The target was bacterial RNase H.

Target sequence: MKAKIYCDGASRGNPGDAGIGCVIIFDNKKVEISEYIGKTTNNVAEYTALIKGLEEALRQKAQEIEIFSDSELLVHQINGIYKVRNKNLVPLYEKAKKLLSNFKKYQIFHIYRENNFIADKLAKEASWKSKK

Starting minibinder sequence: QLVEDMSVEELERRYPDYLRHALRAAKRILRFFRSASLEERRRYYRERVGEEDDEEGFQEFLKDIDERRRGKFPQ

All structures and effects on binding described here were computed, and only experiments could confirm them.

## Variant 1: position 73

Changing F to A at binder position 73 decreased predicted affinity. The loop phenylalanine had only grazed target G80 and I81, yet with alanine the binder could not be placed reliably. Such light contact did not readily explain the result, although the ring may have helped organize the loop. The starting sequence remained the working design.

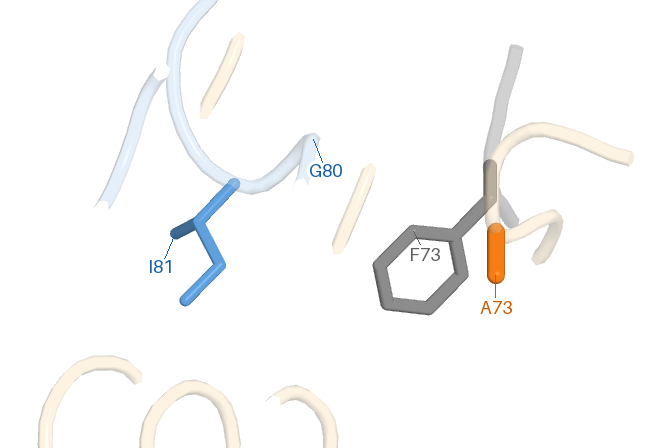
F to A at binder position 73, with the old side chain in gray, the new one in orange and target G80 and I81 in blue. Here and below, any dashes link polar atoms that lie close in one sampled model; the description keeps to bonds found in a majority of the models.

## Variant 2: position 51

With E to R at position 51, the modelled interaction became weaker. The loop glutamate had formed a hydrogen bond with target Q77, whereas the arginine variant had no dependable binding geometry. Exchanging a hydrogen-bond acceptor for a longer, positively charged donor may have suited this site poorly. Glutamate was retained.

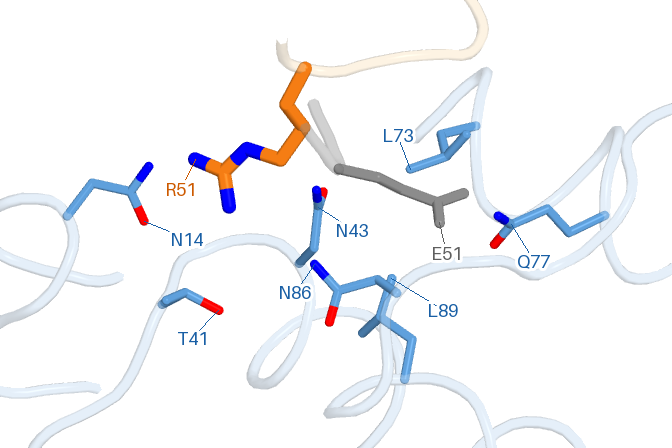
E to R at binder position 51, shown with target residues including N14, N43 and Q77.

## Variant 3: position 21

Predicted affinity was lower after a change of H to Q at position 21, in helix 2. Histidine had rested against Q107 and F109 on a target strand and hydrogen bonded to the backbone of I108. Glutamine can also form hydrogen bonds, so the missing flat ring was a plausible cause, but the variant's placement was too uncertain to establish this. The working design kept H21.

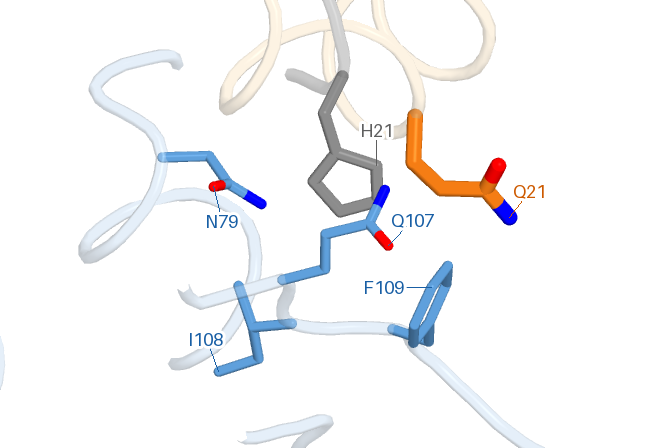
H to Q at binder position 21, beside target N79, Q107, I108 and F109.

## Variant 4: positions 25 and 44

Combining A to E at position 25 with Y to K at position 44 weakened the modelled interaction. Binder A25, in helix 2, had lightly contacted target H76 and N79. Binder Y44, in helix 3, had hydrogen bonded to target E72 and Y82 while packing against the latter. No reliable complex emerged with the two charged replacements. Either crowding at position 25 or loss of the tyrosine could have been responsible, and both changes were discarded.

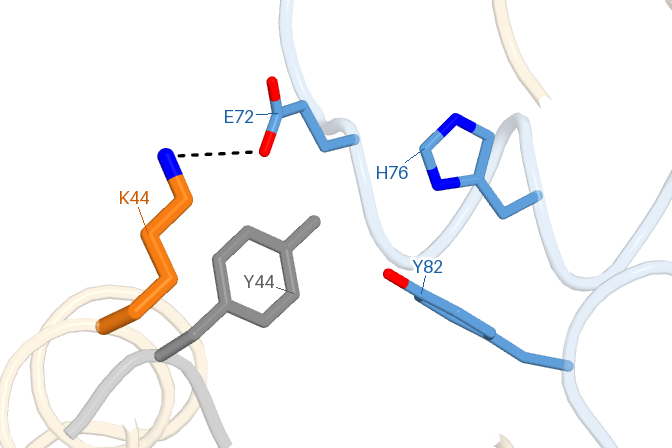
Y to K at binder position 44, with target E72, H76 and Y82.

## Variant 5: positions 48 and 60

The pair R to L at position 48 and E to A at position 60 greatly increased predicted affinity. In helix 3, R48 had formed a salt bridge with target E72, whereas L48 nestled against E72, L73 and Y82. In helix 4, A60 preserved contact with target R85 but lacked the glutamate's salt bridge. Binder Y44 gained packing against target E72 and binder E52 gained packing and a hydrogen bond with target N86, while binder V49 lost contact with target L73.

Leucine's fit to a largely nonpolar patch may have outweighed the lost salt bridges, which often contribute little when exposed to water. Neither change was tested alone, and both entered the working design.

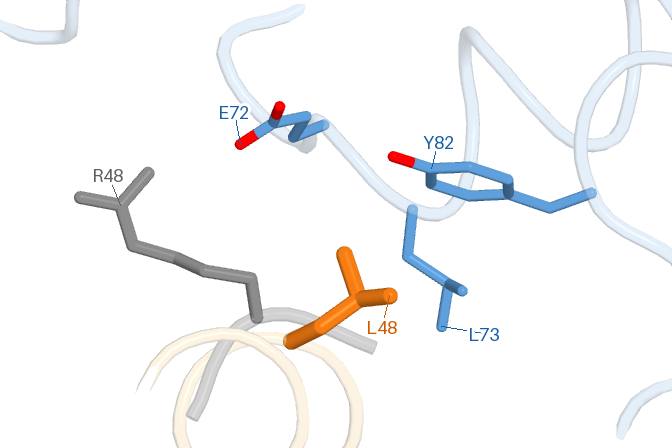
R to L at binder position 48, next to target E72, L73 and Y82.

## Variant 6: positions 29 and 60

When I to R at position 29 accompanied A to Q at position 60, the modelled interaction became much weaker. Binder I29, in helix 2, had lain against target H76 and Y82, and binder A60 against target R85. The new contacts could not be assigned with confidence. Forcing a long, charged side chain against the two rings was a plausible penalty, although glutamine could also have contributed. Neither change was kept.

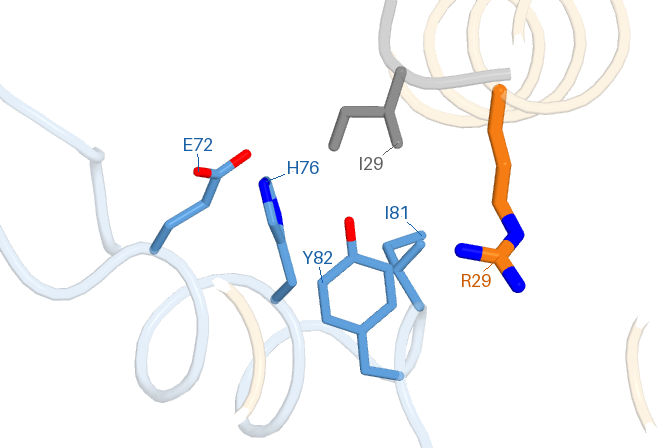
I to R at binder position 29, with the variant overlaid on the earlier design's pose near target E72, H76, I81 and Y82.

## Variant 7: position 68

A single change, R to L at position 68, made predicted affinity much higher. The helix 4 arginine had packed against target I81 and hydrogen bonded to its backbone, while leucine only brushed that residue. Elsewhere, binder E52 and the backbone of V49 gained hydrogen bonds to target N43, binder P74 settled against target I81, and binder I65 lost contact with target Y82.

Since leucine itself made so little contact, the benefit may have been indirect, with removal of the long, charged side chain letting other segments seat better. L68 was carried forward.

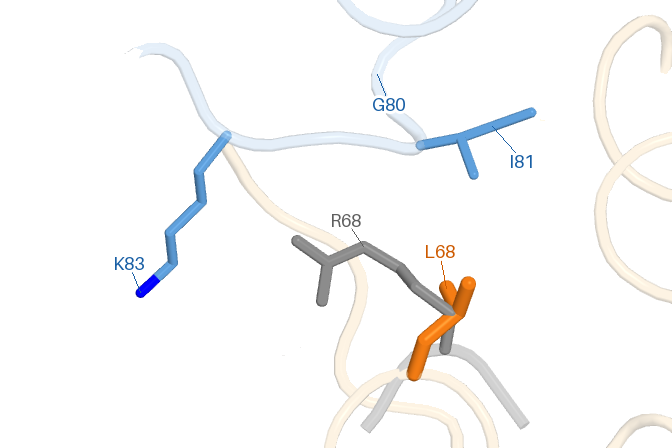
R to L at binder position 68, alongside target G80, I81 and K83.

## Variant 8: positions 19 and 35

Changing L to P at position 19 and S to E at position 35 strengthened the modelled interaction. Loop residue L19 had made no persistent contact, and proline only skimmed target N79. Position 35, in helix 2, had no stable contact in either form. Binder H21 gained packing against target F109, and a hydrogen bond from the L48 backbone to target N43 replaced those from binder V49 and E52.

Proline may have stiffened the loop and glutamate may have stabilized the helix, but the contacts did not single out either. Both changes joined the working design.

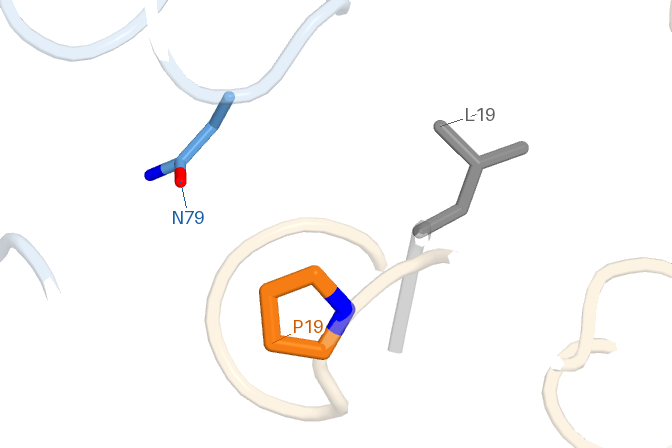
L to P at binder position 19 near target N79, with the previous binder overlaid on the new pose.

## Variant 9: position 18

Predicted affinity was essentially unchanged by Y to R at position 18. Both loop side chains lay against target G80, and arginine added a hydrogen bond to its backbone, while the bond between binder L48 and target N43 disappeared. The extra bond brought no evident net advantage, and Y18 stayed.

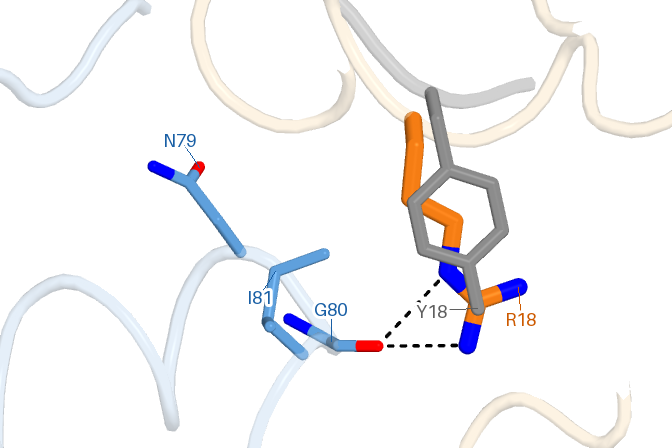
Y to R at binder position 18, with target N79, G80 and I81.

## Variant 10: positions 61 and 68

Together, F to Y at position 61 and L to R at position 68 sharply decreased predicted affinity. Both lay in helix 4. Y61 contacted target Y82 as phenylalanine had, and R68 replaced leucine's glancing contact with packing against target I81 and hydrogen bonds to the G80 and I81 backbones. The binder shifted, gaining hydrogen bonds from its Y45 and D64 to target Y82 and K83. However, its Y18, A22 and I29 lost their respective packing against target G80, I81 and Y82.

The added bonds apparently did not repay the lost packing. The result agreed with variant 7 in disfavoring R68, although a cost from Y61 could not be excluded. The working design was left as it was.

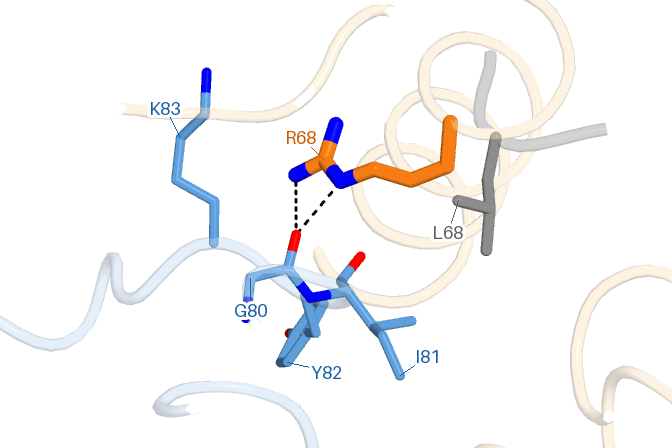
L to R at binder position 68, beside target G80, I81, Y82 and K83.

## Variant 11: position 51

After E to V at position 51, the modelled interaction was about as strong as before. The loop glutamate by then rested against target N14, and valine did the same, while binder A22 lost contact with target I81. A negative charge therefore seemed dispensable here. The earlier result with arginine may have reflected its length, its positive charge or the different surrounding sequence. Valine was not adopted.

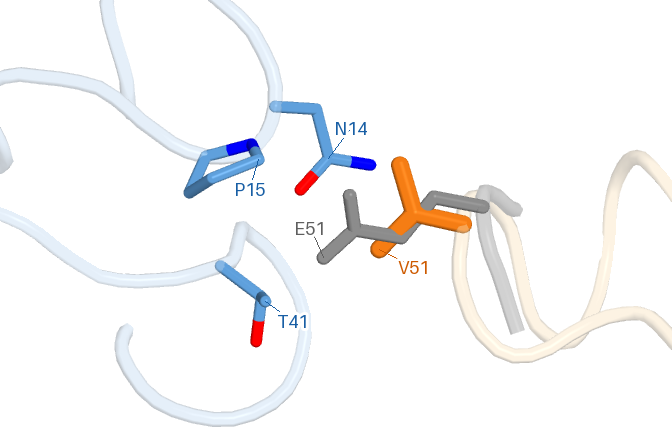
E to V at binder position 51, near target N14, P15 and T41.

## Variant 12: positions 64 and 67

A variant carrying D to V at position 64 and E to K at position 67 had lower predicted affinity. In helix 4, D64 had formed salt bridges with target K83 and R85, and E67 with K83. Valine made only marginal contact with target I81 and K83, and lysine had no lasting partner. New contacts from binder V49 and E51 apparently did not compensate. The result suggested that this basic target loop favored acidic partners, without separating the two positions. Both acids were retained.

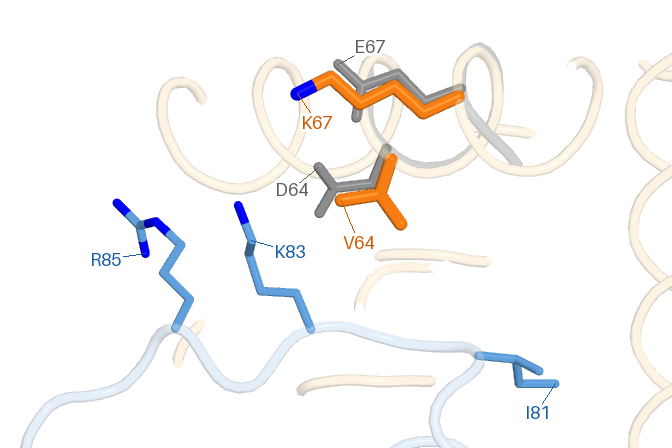
D to V at binder position 64 and E to K at position 67, with target I81, K83 and R85.

## Variant 13: position 50

Changing G to R at position 50 left predicted affinity about level. The loop glycine had scarcely reached target N14, whereas arginine packed against target N42 but approached the positively charged R113. Repulsion may have offset this packing and gains elsewhere, including a hydrogen bond from binder E51 to target T41. The working design kept glycine.

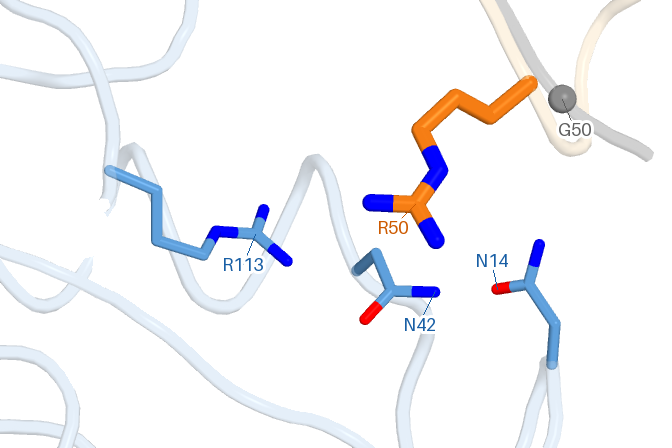
G to R at binder position 50, among target N14, N42 and R113.

## Variant 14: positions 60 and 75

The modelled interaction held roughly steady with A to W at position 60 and Q to V at position 75. Tryptophan, like alanine, contacted target R85 from helix 4. At the binder's C terminus, valine preserved packing against target G80 but lost glutamine's hydrogen bond to target Y93. Binder D64 also lost its packing and salt bridge with target K83. Both changed positions appeared tolerant, unless opposing effects had cancelled. Neither change was carried forward.

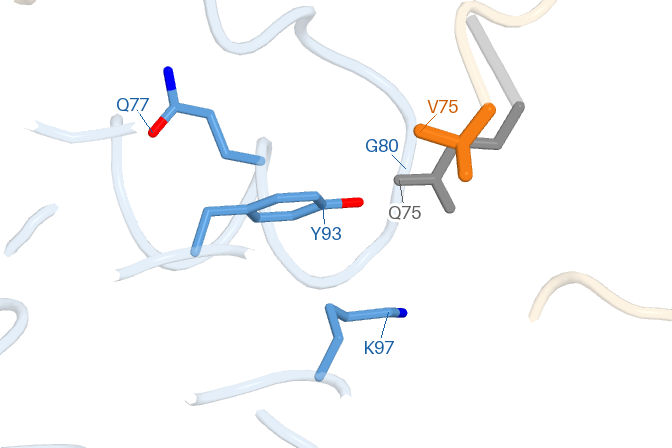
Q to V at binder position 75, with target Q77, G80, Y93 and K97.

## Variant 15: positions 49 and 64

Predicted affinity decreased with V to R at position 49 and D to E at position 64. In helix 3, V49 had made slight contact with target N43, and R49 bonded to it through the backbone as binder L48 lost its equivalent bond. E64 still packed against target K83 and paired with R85, but the salt bridges to K83 from binder positions 64 and 67 were gone. The longer acid may have disturbed this charge network, although R49 could have shared the responsibility. The variant was set aside.

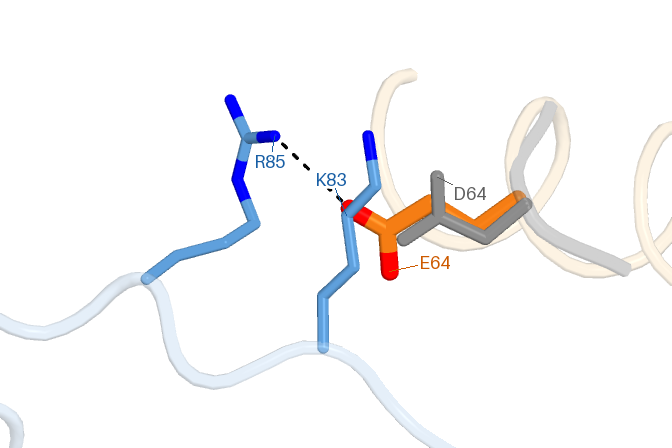
D to E at binder position 64, next to target K83 and R85.

## Variant 16: positions 44 and 64

Pairing Y to R at position 44 with D to W at position 64 made the modelled interaction far weaker. R44 formed a salt bridge with target E72 in place of tyrosine's packing and hydrogen bonds with E72 and Y82. W64 lay against target I81, Y82 and K83 and bonded to the I81 backbone, but gave up aspartate's salt bridges. Binder P74 lost contact with those same residues, suggesting that the bulky ring had displaced it. Either change could have been costly, and neither was kept.

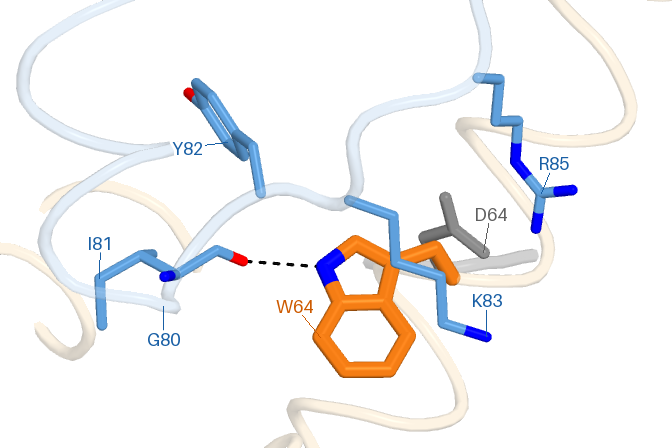
D to W at binder position 64, with target G80, I81, Y82, K83 and R85.

## Resulting design and predicted preferences

The best design overall was variant 8, which had a confidently modelled interface and much higher predicted affinity than the starting binder. It carried L to P at position 19, S to E at position 35, R to L at position 48, E to A at position 60 and R to L at position 68.

Final sequence: QLVEDMSVEELERRYPDYPRHALRAAKRILRFFREASLEERRRYYRELVGEEDDEEGFQAFLKDIDELRRGKFPQ

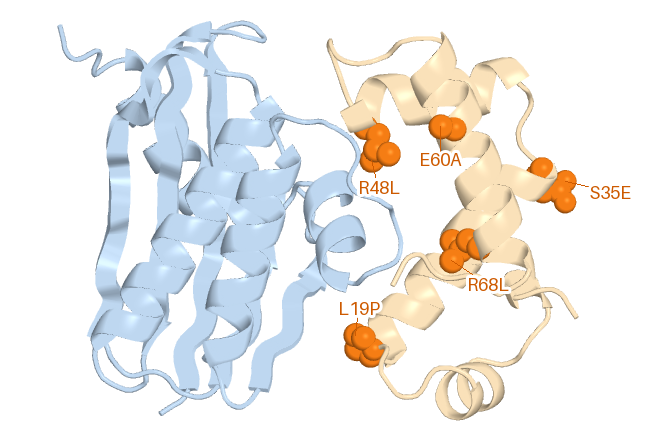
The final complex, with the target in pale blue, the binder in pale orange and side chains that differ from the start as orange spheres.

The predictions favored nonpolar and aromatic binder residues around target L73, H76, I81 and Y82. Binder I29, L48 and F61 supplied this packing, together with the small A22 and A26 and the loop residues F73 and P74. Rings capable of hydrogen bonding appeared to suit binder position 44, where tyrosine met target E72 and Y82, and position 21, where histidine met target I108 and F109. Opposite target K83 and R85, the models favored acidic residues at binder positions 64 and 67, probably with the shorter aspartate at 64. Leucine was strongly preferred to arginine at position 68, while positions 18, 50, 51, 60 and 75 tolerated some replacements.

The predictions argued against removing the binder's rings at positions 21 and 73 or placing arginine at 51. Less directly, from paired changes, they disfavored positive charges at 29, 44 and 67 and nonpolar residues at 64. Added hydrogen bonds or salt bridges generally failed to increase predicted affinity when established packing was lost with them.